# A nanobody interface with a Clostridium GNAT acetyltransferase domain

The starting design was a 117-residue nanobody (VHH) modelled against an acetyltransferase (GNAT) domain-containing protein from Clostridium.

Target sequence: MKNEFRLANKKDIDNILSIFFSAVENMKNLGINQWDELYPNEDVIRNDIENNKMYILTINDTPVATIVMNEEHDKEYNDLNWKYDFKEASGKVSIIHRVCVDPNIQGKGIGKKIVMLGEEELIKQGYCAIRLDAFSQNPFALKLYSCLNYLYVGDVQFRKGKFHCFEKKL

Starting nanobody: QVQLVESGGGLVQAGDSLRLSCAASGRIDGTYALGWFRQAPGKERERVASISWISLKTDYADSVKGRFTISRDNAKRTLYLQMNTLKPEDTAVYYCAAFVGKSKEYWGQGTQVTVSS

Structure prediction before any mutation:
């Protein structure tokens, strides 16, 4: 069995889109309305891939999970009291987005694994901290980040509702 | 910030066609989707059609599929909704929308479409 954590490329696009489609449908069936037909759409996902910001976990060359790691955030983050404030001294902070696990691959810790692999990659790239937001009505995401020792720092309001914001020092 | 202005609404008879236009101005950085929404009296606003910003992939509500067509003219910065075979059930205020990042929704003021039987 061959596991690989790597940047997504153009050859992966169809498989990645299928993962997101399946995840959105699965969450809708569970009453977790964090994603929809508008977001994330194909253009968002293609942009992540083309700018080398999406990593994937593969099992036997088949993508099973995604993670986007960049430095982009919505302005609502500016109103939060982040614990690792690098005001005068430059510190490099990454933002995690669009963590997605294929619901058809029974999740034996795949979400935890891809986030831990992402953390290791960000350390290699010189990042000092990670920030992210998780939908308040998605218990699986909230449990994931709690189990990985992410620190709650406050809430933001987005289109789909309230999101809890977390931070972790690397 | 994006500014959106709808036009082209009006009173028509069942079976008629109308074309709605939405002129966009301002900064469009980070836009990933545009759409048409409608709200009938006493009802929630519902999605009618959407189009992705770059790939131009379209999606339609089941109630309008095959009758309505969303399109975009990037050079004119205009979003269109061609509405064919109109029904009284299509009577609503129609809104143009742009979606940017996780939090930003920009809405026009709306244009009234009334379909008499």
């Amino acid at each position: 069995m061959k596991n690989e954590f790597r940047l997504a490329n153009k050859k992966d696009i169809d498989n990645i889109l299928s993962i997101f489609f399946s995840a959105v449908e699965n969450m809708k069936n569970l009453g977790i309305n964090q994603w929809d037909e508008l977001y994330p759409n194909e253009d968002v996902i293609r942009n992540d891939i083309e700018n080398n910001k999406m990593y994937i976990l593969t099992i036997n060359d088949t993508p099973v999970a995604t993670i986007v790691m960049n430095e982009e955030h919505d302005k609502e983050y500016n109103d939060l009291n982040w614990k690792y404030d690098f005001k005068e001294a430059s510190g490099k902070v990454s933002i995690i987005h669009r963590v997605c696990v294929d619901p058809n691959i029974q999740g034996k810790g795949i979400g935890k694994k891809i986030v831990m692999l992402g953390e290791e990659e960000l350390i290699k790239q010189g990042y000092c901290a990670i920030r992210l937001d998780a939908f308040s009505q998605n218990p699986f995401a909230l449990k994931l980040y709690s189990c990985l020792n992410y620190l709650y720092v406050g809430d933001v309001q987005f289109r789909k509702g309230k999101f809890h914001c977390f931070e972790k020092k690397l | 910030q994006v500014q959106l202005v709808e036009s082209g609404g009006g009173l028509v008879q069942a079976g008629d066609s109308l074309r709605l236009s939405c002129a966009a101005s301002g900064r469009i950085d980070g836009t990933y989707a545009l759409g048409w929404f409608r709200q009938a009296p006493g009802k929630e606003r519902e999605r009618v059609a959407s189009i992705s910003w770059i790939s131009l992939k379209t999606d339609y509500a089941d109630s309008v599929k095959g009758r309505f067509t969303i399109s975009r003219d990037n050079a004119k910065r205009t979003l269109y909704l061609q509405m064919n075979t109109l029904k009284p059930e299509d009577t609503a205020v129609y809104y143009c929308a742009a979606f940017v990042g996780k939090s930003k929704e920009y809405w026009g003021q709306g244009t009234q479409v009334t379909v008499s039987s």

All structures and changes in binding were computed from predicted interfaces, not measured. Numbering runs sequentially along each chain rather than following an antibody scheme.

The nanobody sat on a largely acidic surface. In CDR1, Y32 lay against target L38, Y39 and V44. In CDR2, residues 53 to 55 hydrogen-bonded through their backbone to target D43, and K57 paired with target E42. In CDR3, K102 reached past target Y39 and F158 to a salt bridge with D133, S103 bonded to target D74 and E76, and F99 and E105 met target R159. Each design was made from, and compared with, the best so far, called the incumbent.

## CDR2 and the aromatic and acidic contacts around it

Together, S50M, S55K and K102L were predicted to be highly detrimental to binding. No reliable pose emerged. Leucine could not reproduce the K102 salt bridge to target D133, and S55K removed a hydroxyl bonded to target D43. Either loss may have mattered, as may the added bulk at binder position 50.

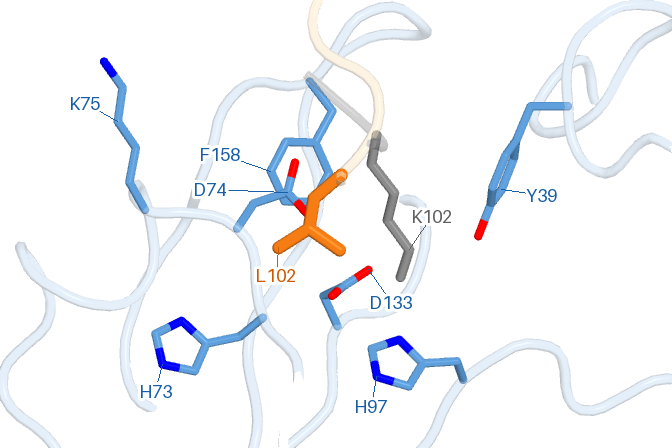
K102L laid onto the earlier pose, with the old side chain gray, the new one orange and target residues, including Y39, D133 and F158, blue. Dashes in these pictures mark polar contacts in a single prediction; some don't hold up in repeat predictions, and the text doesn't count them.

The Y32E, S50I and S103N variant showed sharply reduced predicted binding and could not be placed with confidence. Y32E exchanged a ring resting on target L38, Y39 and V44 for a negative charge, plausibly a poor match for a nonpolar patch among acids.

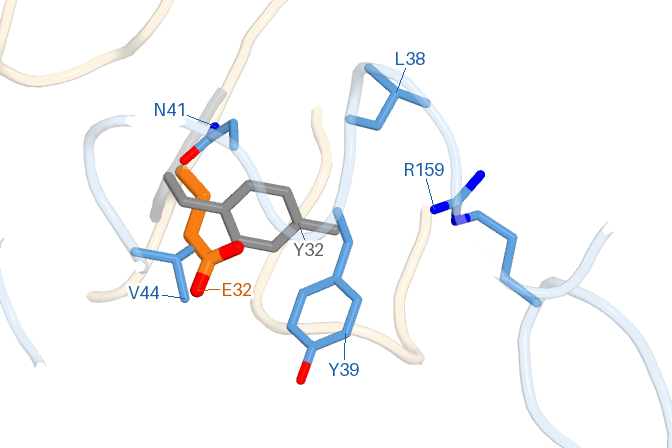
Y32E beside target L38, Y39, N41 and V44.

After S52K and S103N, modelled binding was far worse than the incumbent's, with no settled pose. S52 had only grazed target N41 and D43, but lysine may not have fitted there. Asparagine may also have disturbed the bonds from S103 to target D74 and E76.

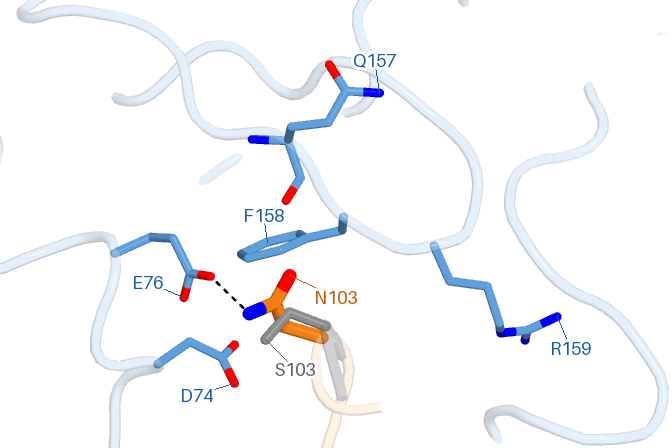
S103N beside target D74, E76 and F158.

Applied together, S52G and G101S were predicted to benefit binding, and this design became the incumbent. G52 remained as marginal a contact as serine had been. S101 made a hydrogen bond to target D74, which glycine had merely brushed, while S103 lost its side-chain bond to that aspartate. The exchange of partners did not clearly explain the gain.

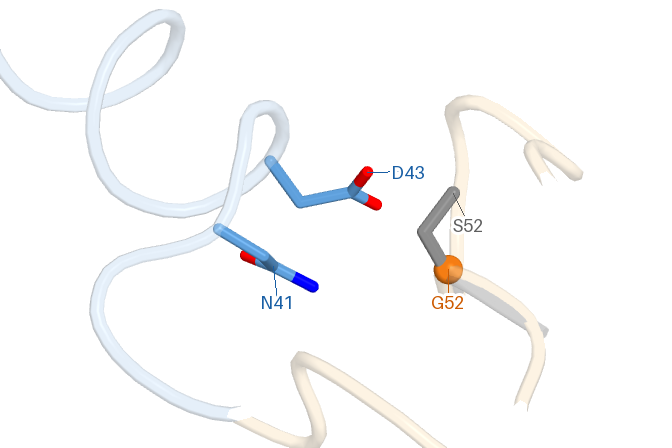
S52G beside target N41 and D43.

The G52H, K57N and K102Y variant showed much weaker computed binding and no dependable pose. It removed two positive charges that had formed salt bridges, K57 with target E42 and K102 with target D133. Tyrosine could in principle lie against the target's aromatic rings, but could not supply the charge.

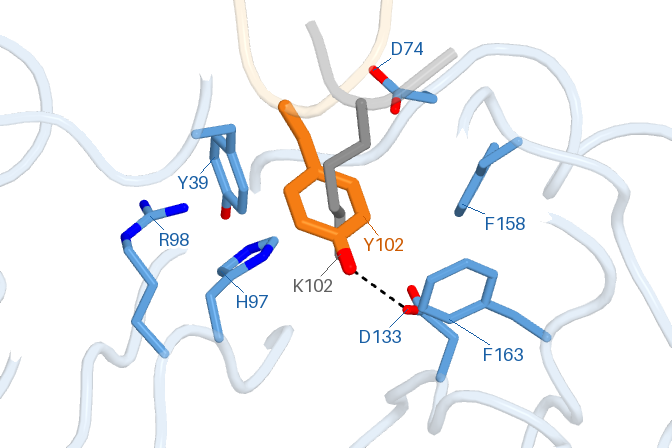
K102Y among target Y39, D133, F158 and F163.

With Y32R, G52F and S55G, predicted binding fell far below the incumbent's, and the placement was uncertain. The mutations removed the ring lying on target Y39 and V44 and the hydroxyl bonded to target D43, while phenylalanine possibly crowded the approach of CDR2.

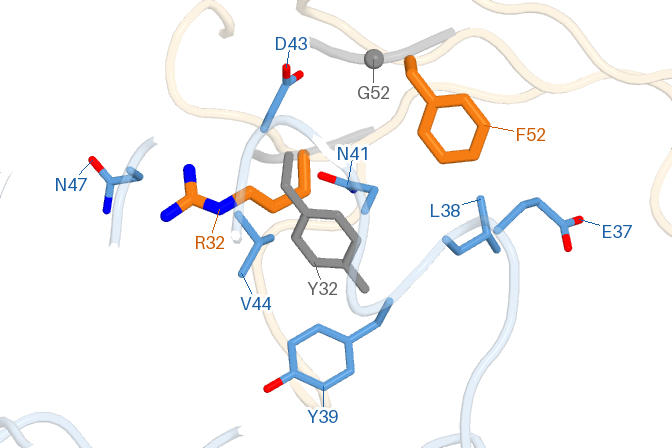
Y32R and G52F near target Y39, N41, D43 and V44.

## The target's D43 helix and the F158 region

The combination of I54T, S55T and F99Y was predicted to be about neutral for binding and was not carried forward. T54 kept the backbone bond to target D43. T55 preserved both of serine's bonds to that residue and added packing against target E42 and D43, while Y99 met target L38 and R159 as phenylalanine had. Conserved interactions probably accounted for the tolerance.

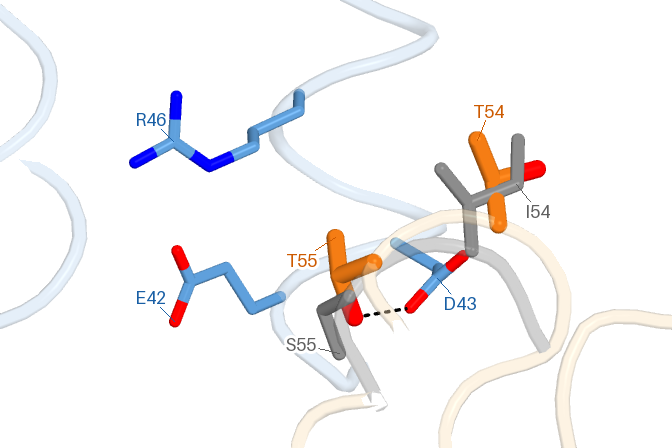
S55T and I54T beside target E42, D43 and R46.

The S55N, K102R and S103A variant showed greatly reduced predicted binding. N55 still bonded to target D43, and R102 added a salt bridge to target D74. However, A103 could not hydrogen-bond to target E76, and binder K104 came near the similarly charged target K75. These costs may have outweighed the new bridge, although no mutation was isolated.

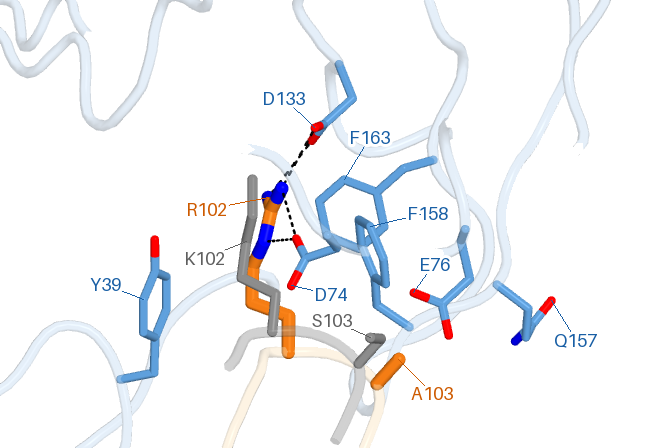
K102R and S103A with target D74, E76, D133 and F158.

Following G52R and S103V, computed binding was much poorer than the incumbent's, without a credible pose. Valine lacked the hydroxyl that had engaged target E76, and arginine put a long side chain where glycine had lain beside target N41 and D43.

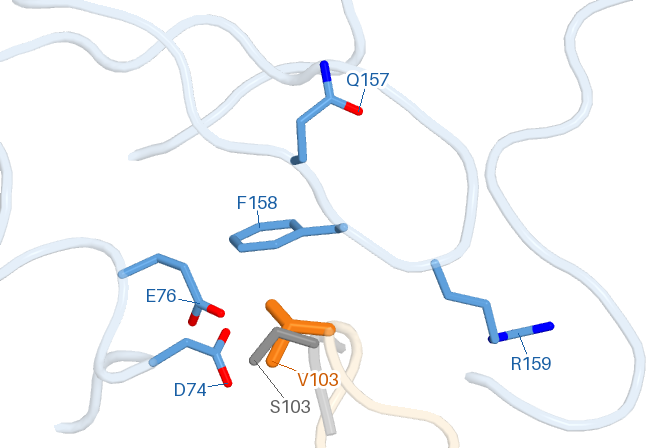
S103V near target D74, E76 and F158.

G52N with S55D was predicted to harm binding severely, and the complex was left poorly defined. Aspartate replaced a hydrogen-bond donor to target D43 with a negative charge close to both that residue and target E42, making repulsion a likely contributor.

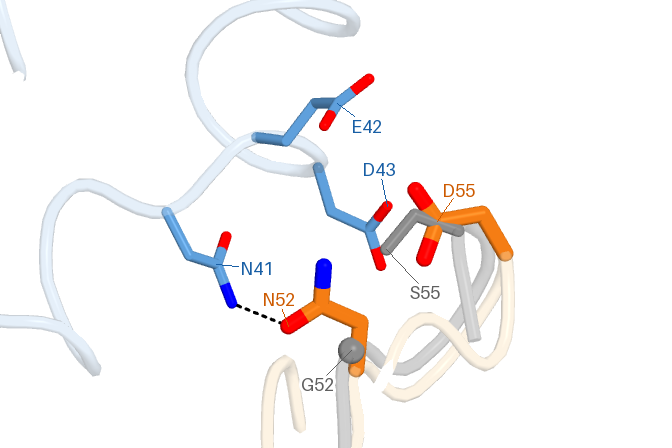
S55D and G52N beside target N41, E42 and D43.

## Target Y39, D74 and D133

The I28L, Y32H and K102R variant showed improved predicted binding and became the incumbent. R102 stayed against target Y39 and F158 and bridged both D74 and D133, where lysine had bridged only D133. H32 gave up packing on target Y39, kept the contacts with target N41 and V44, and bonded to the backbone of target L38. L28 made no consistent contact. Target R159 lost its backbone bond to binder residue 102 and its contact with F99. The new polar interactions probably compensated, and unlike the earlier K102R design, this one retained S55 and S103.

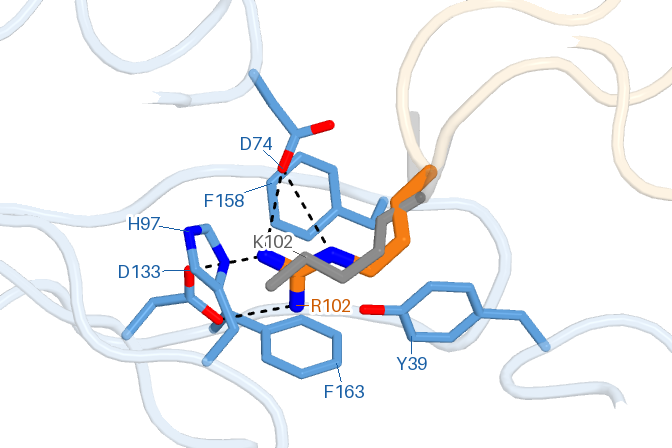
K102R among target Y39, D74, D133 and F158.

After A33V, S101R and S103Q, modelled binding was far weaker than the incumbent's. V33 gained contact with target N41, and R101 formed a salt bridge with target D74 but approached the positive target R98. Q103 lost serine's bond to target E76 and its packing on F158. Elsewhere, binder R47 and S55 stopped packing on target E37 and E42, respectively. Again, an added salt bridge apparently failed to offset the losses around it.

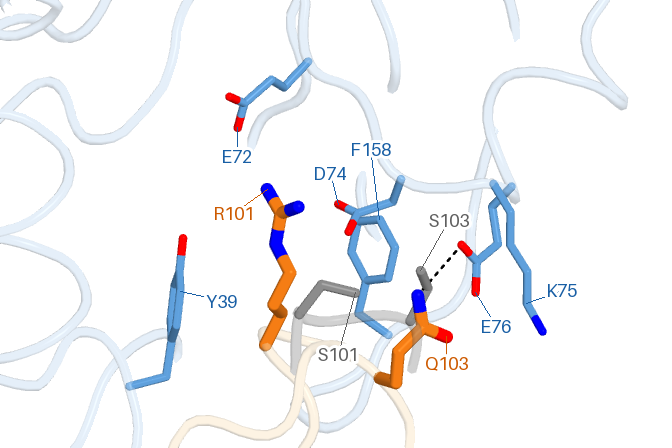
S103Q and S101R near target D74, K75, E76 and F158.

Applied to the incumbent, S50A, S101A and R102K were predicted to be detrimental to binding. A50 remained peripheral. A101 lost the hydrogen bond to target D74, and K102 bridged only target D133. Although the S103 backbone picked up a bond to target D74, losing two side-chain interactions with that aspartate probably cost more.

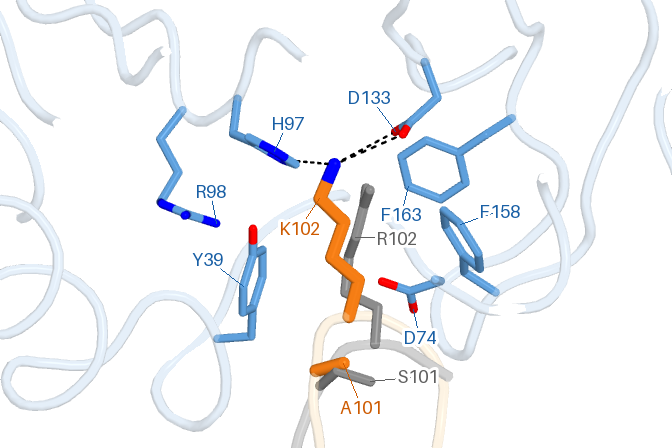
R102K and S101A with target Y39, D74 and D133.

The H32Q, S101D and R102M variant showed a large drop in predicted binding and had no trustworthy pose. Methionine could not form the bridges to target D74 and D133, and D101 would have brought an acid toward target D74. Glutamine may also have failed to reproduce histidine's fit near target L38 and V44.

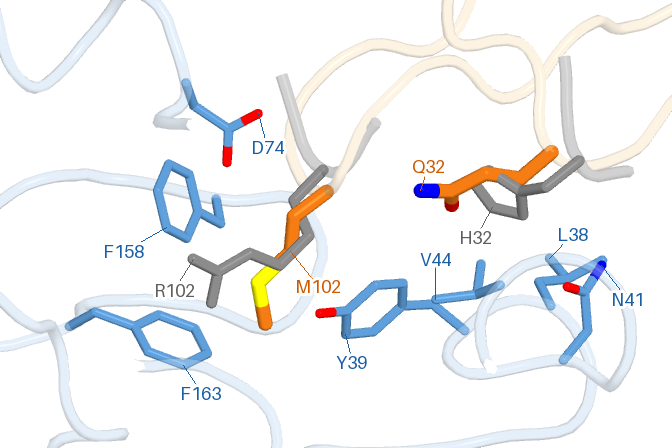
R102M and H32Q with target L38, Y39, V44, D74 and F158.

## The loop margins and the CDR2 backbone

With T31I, W53Y and V100A, computed binding was better than the incumbent's, and all three mutations were carried forward. Y53 kept tryptophan's backbone bond to target D43, while binder positions 31 and 100 had no persistent target contact before or after. The contacts did not explain this improvement.

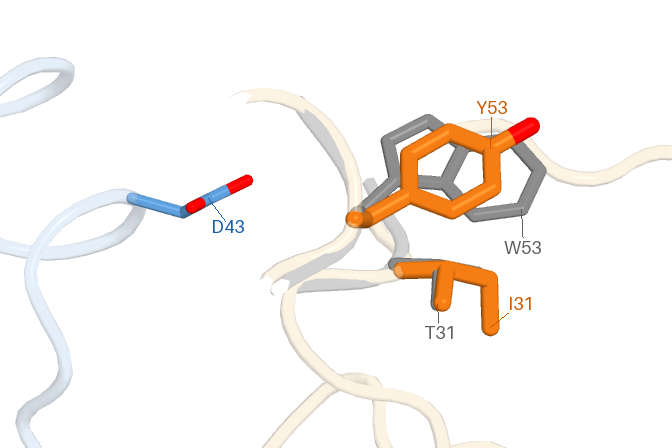
W53Y and T31I with target D43.

Together, G52R, Y53I and I54D were predicted to be strongly detrimental to binding, and no pose could be assigned with confidence. Bulk at binder position 52 may have displaced the backbone that held target D43, and D54 may have been repelled by the same acidic helix.

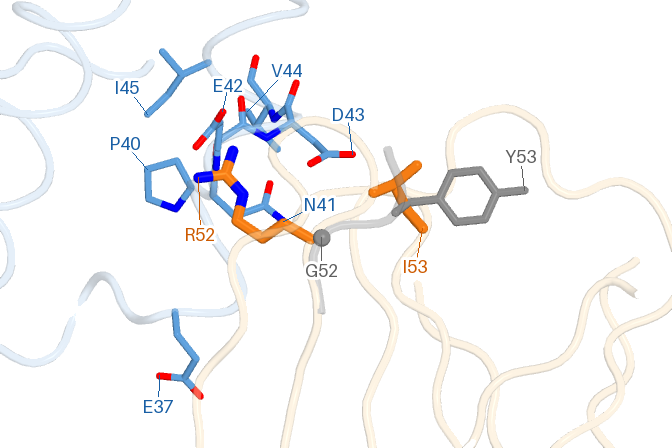
G52R and Y53I laid onto the earlier pose, near target N41, E42 and D43.

## What the target favors

The best design overall carried I28L, T31I, Y32H, S52G, W53Y, V100A, G101S and K102R. Its interface was confidently modelled, and its predicted binding was far better than that of the start.

Final nanobody: QVQLVESGGGLVQAGDSLRLSCAASGRLDGIHALGWFRQAPGKERERVASIGYISLKTDYADSVKGRFTISRDNAKRTLYLQMNTLKPEDTAVYYCAAFASRSKEYWGQGTQVTVSS

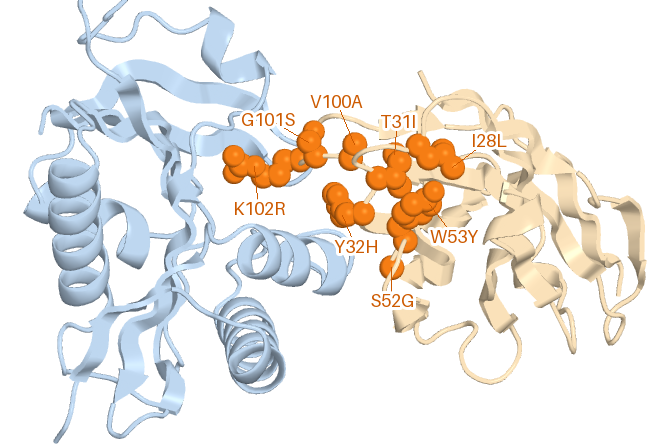
The final complex, with the target pale blue, the binder pale orange and side chains that differ from the start as orange spheres.

Because mutations always came in groups, preferences at single positions remain inferences. In CDR3, the predictions favored a long, positive side chain at 102, preferably arginine, lying on target Y39 and F158 and reaching both D74 and D133. They favored serines on either side, with 101 bonding to target D74 and 103 to target E76. In CDR1, they favored a ring at 32 against target V44, with histidine also bonding to the target backbone. In CDR2, they favored glycine at 52, backbone bonds from 53 to 55 onto target D43, and serine or threonine at 55.

The predictions argued against anything larger than serine at binder position 52, an uncharged residue at 102, replacing S103, and acids at 32, 54, 55 or 101, where the nanobody faced an already negative surface.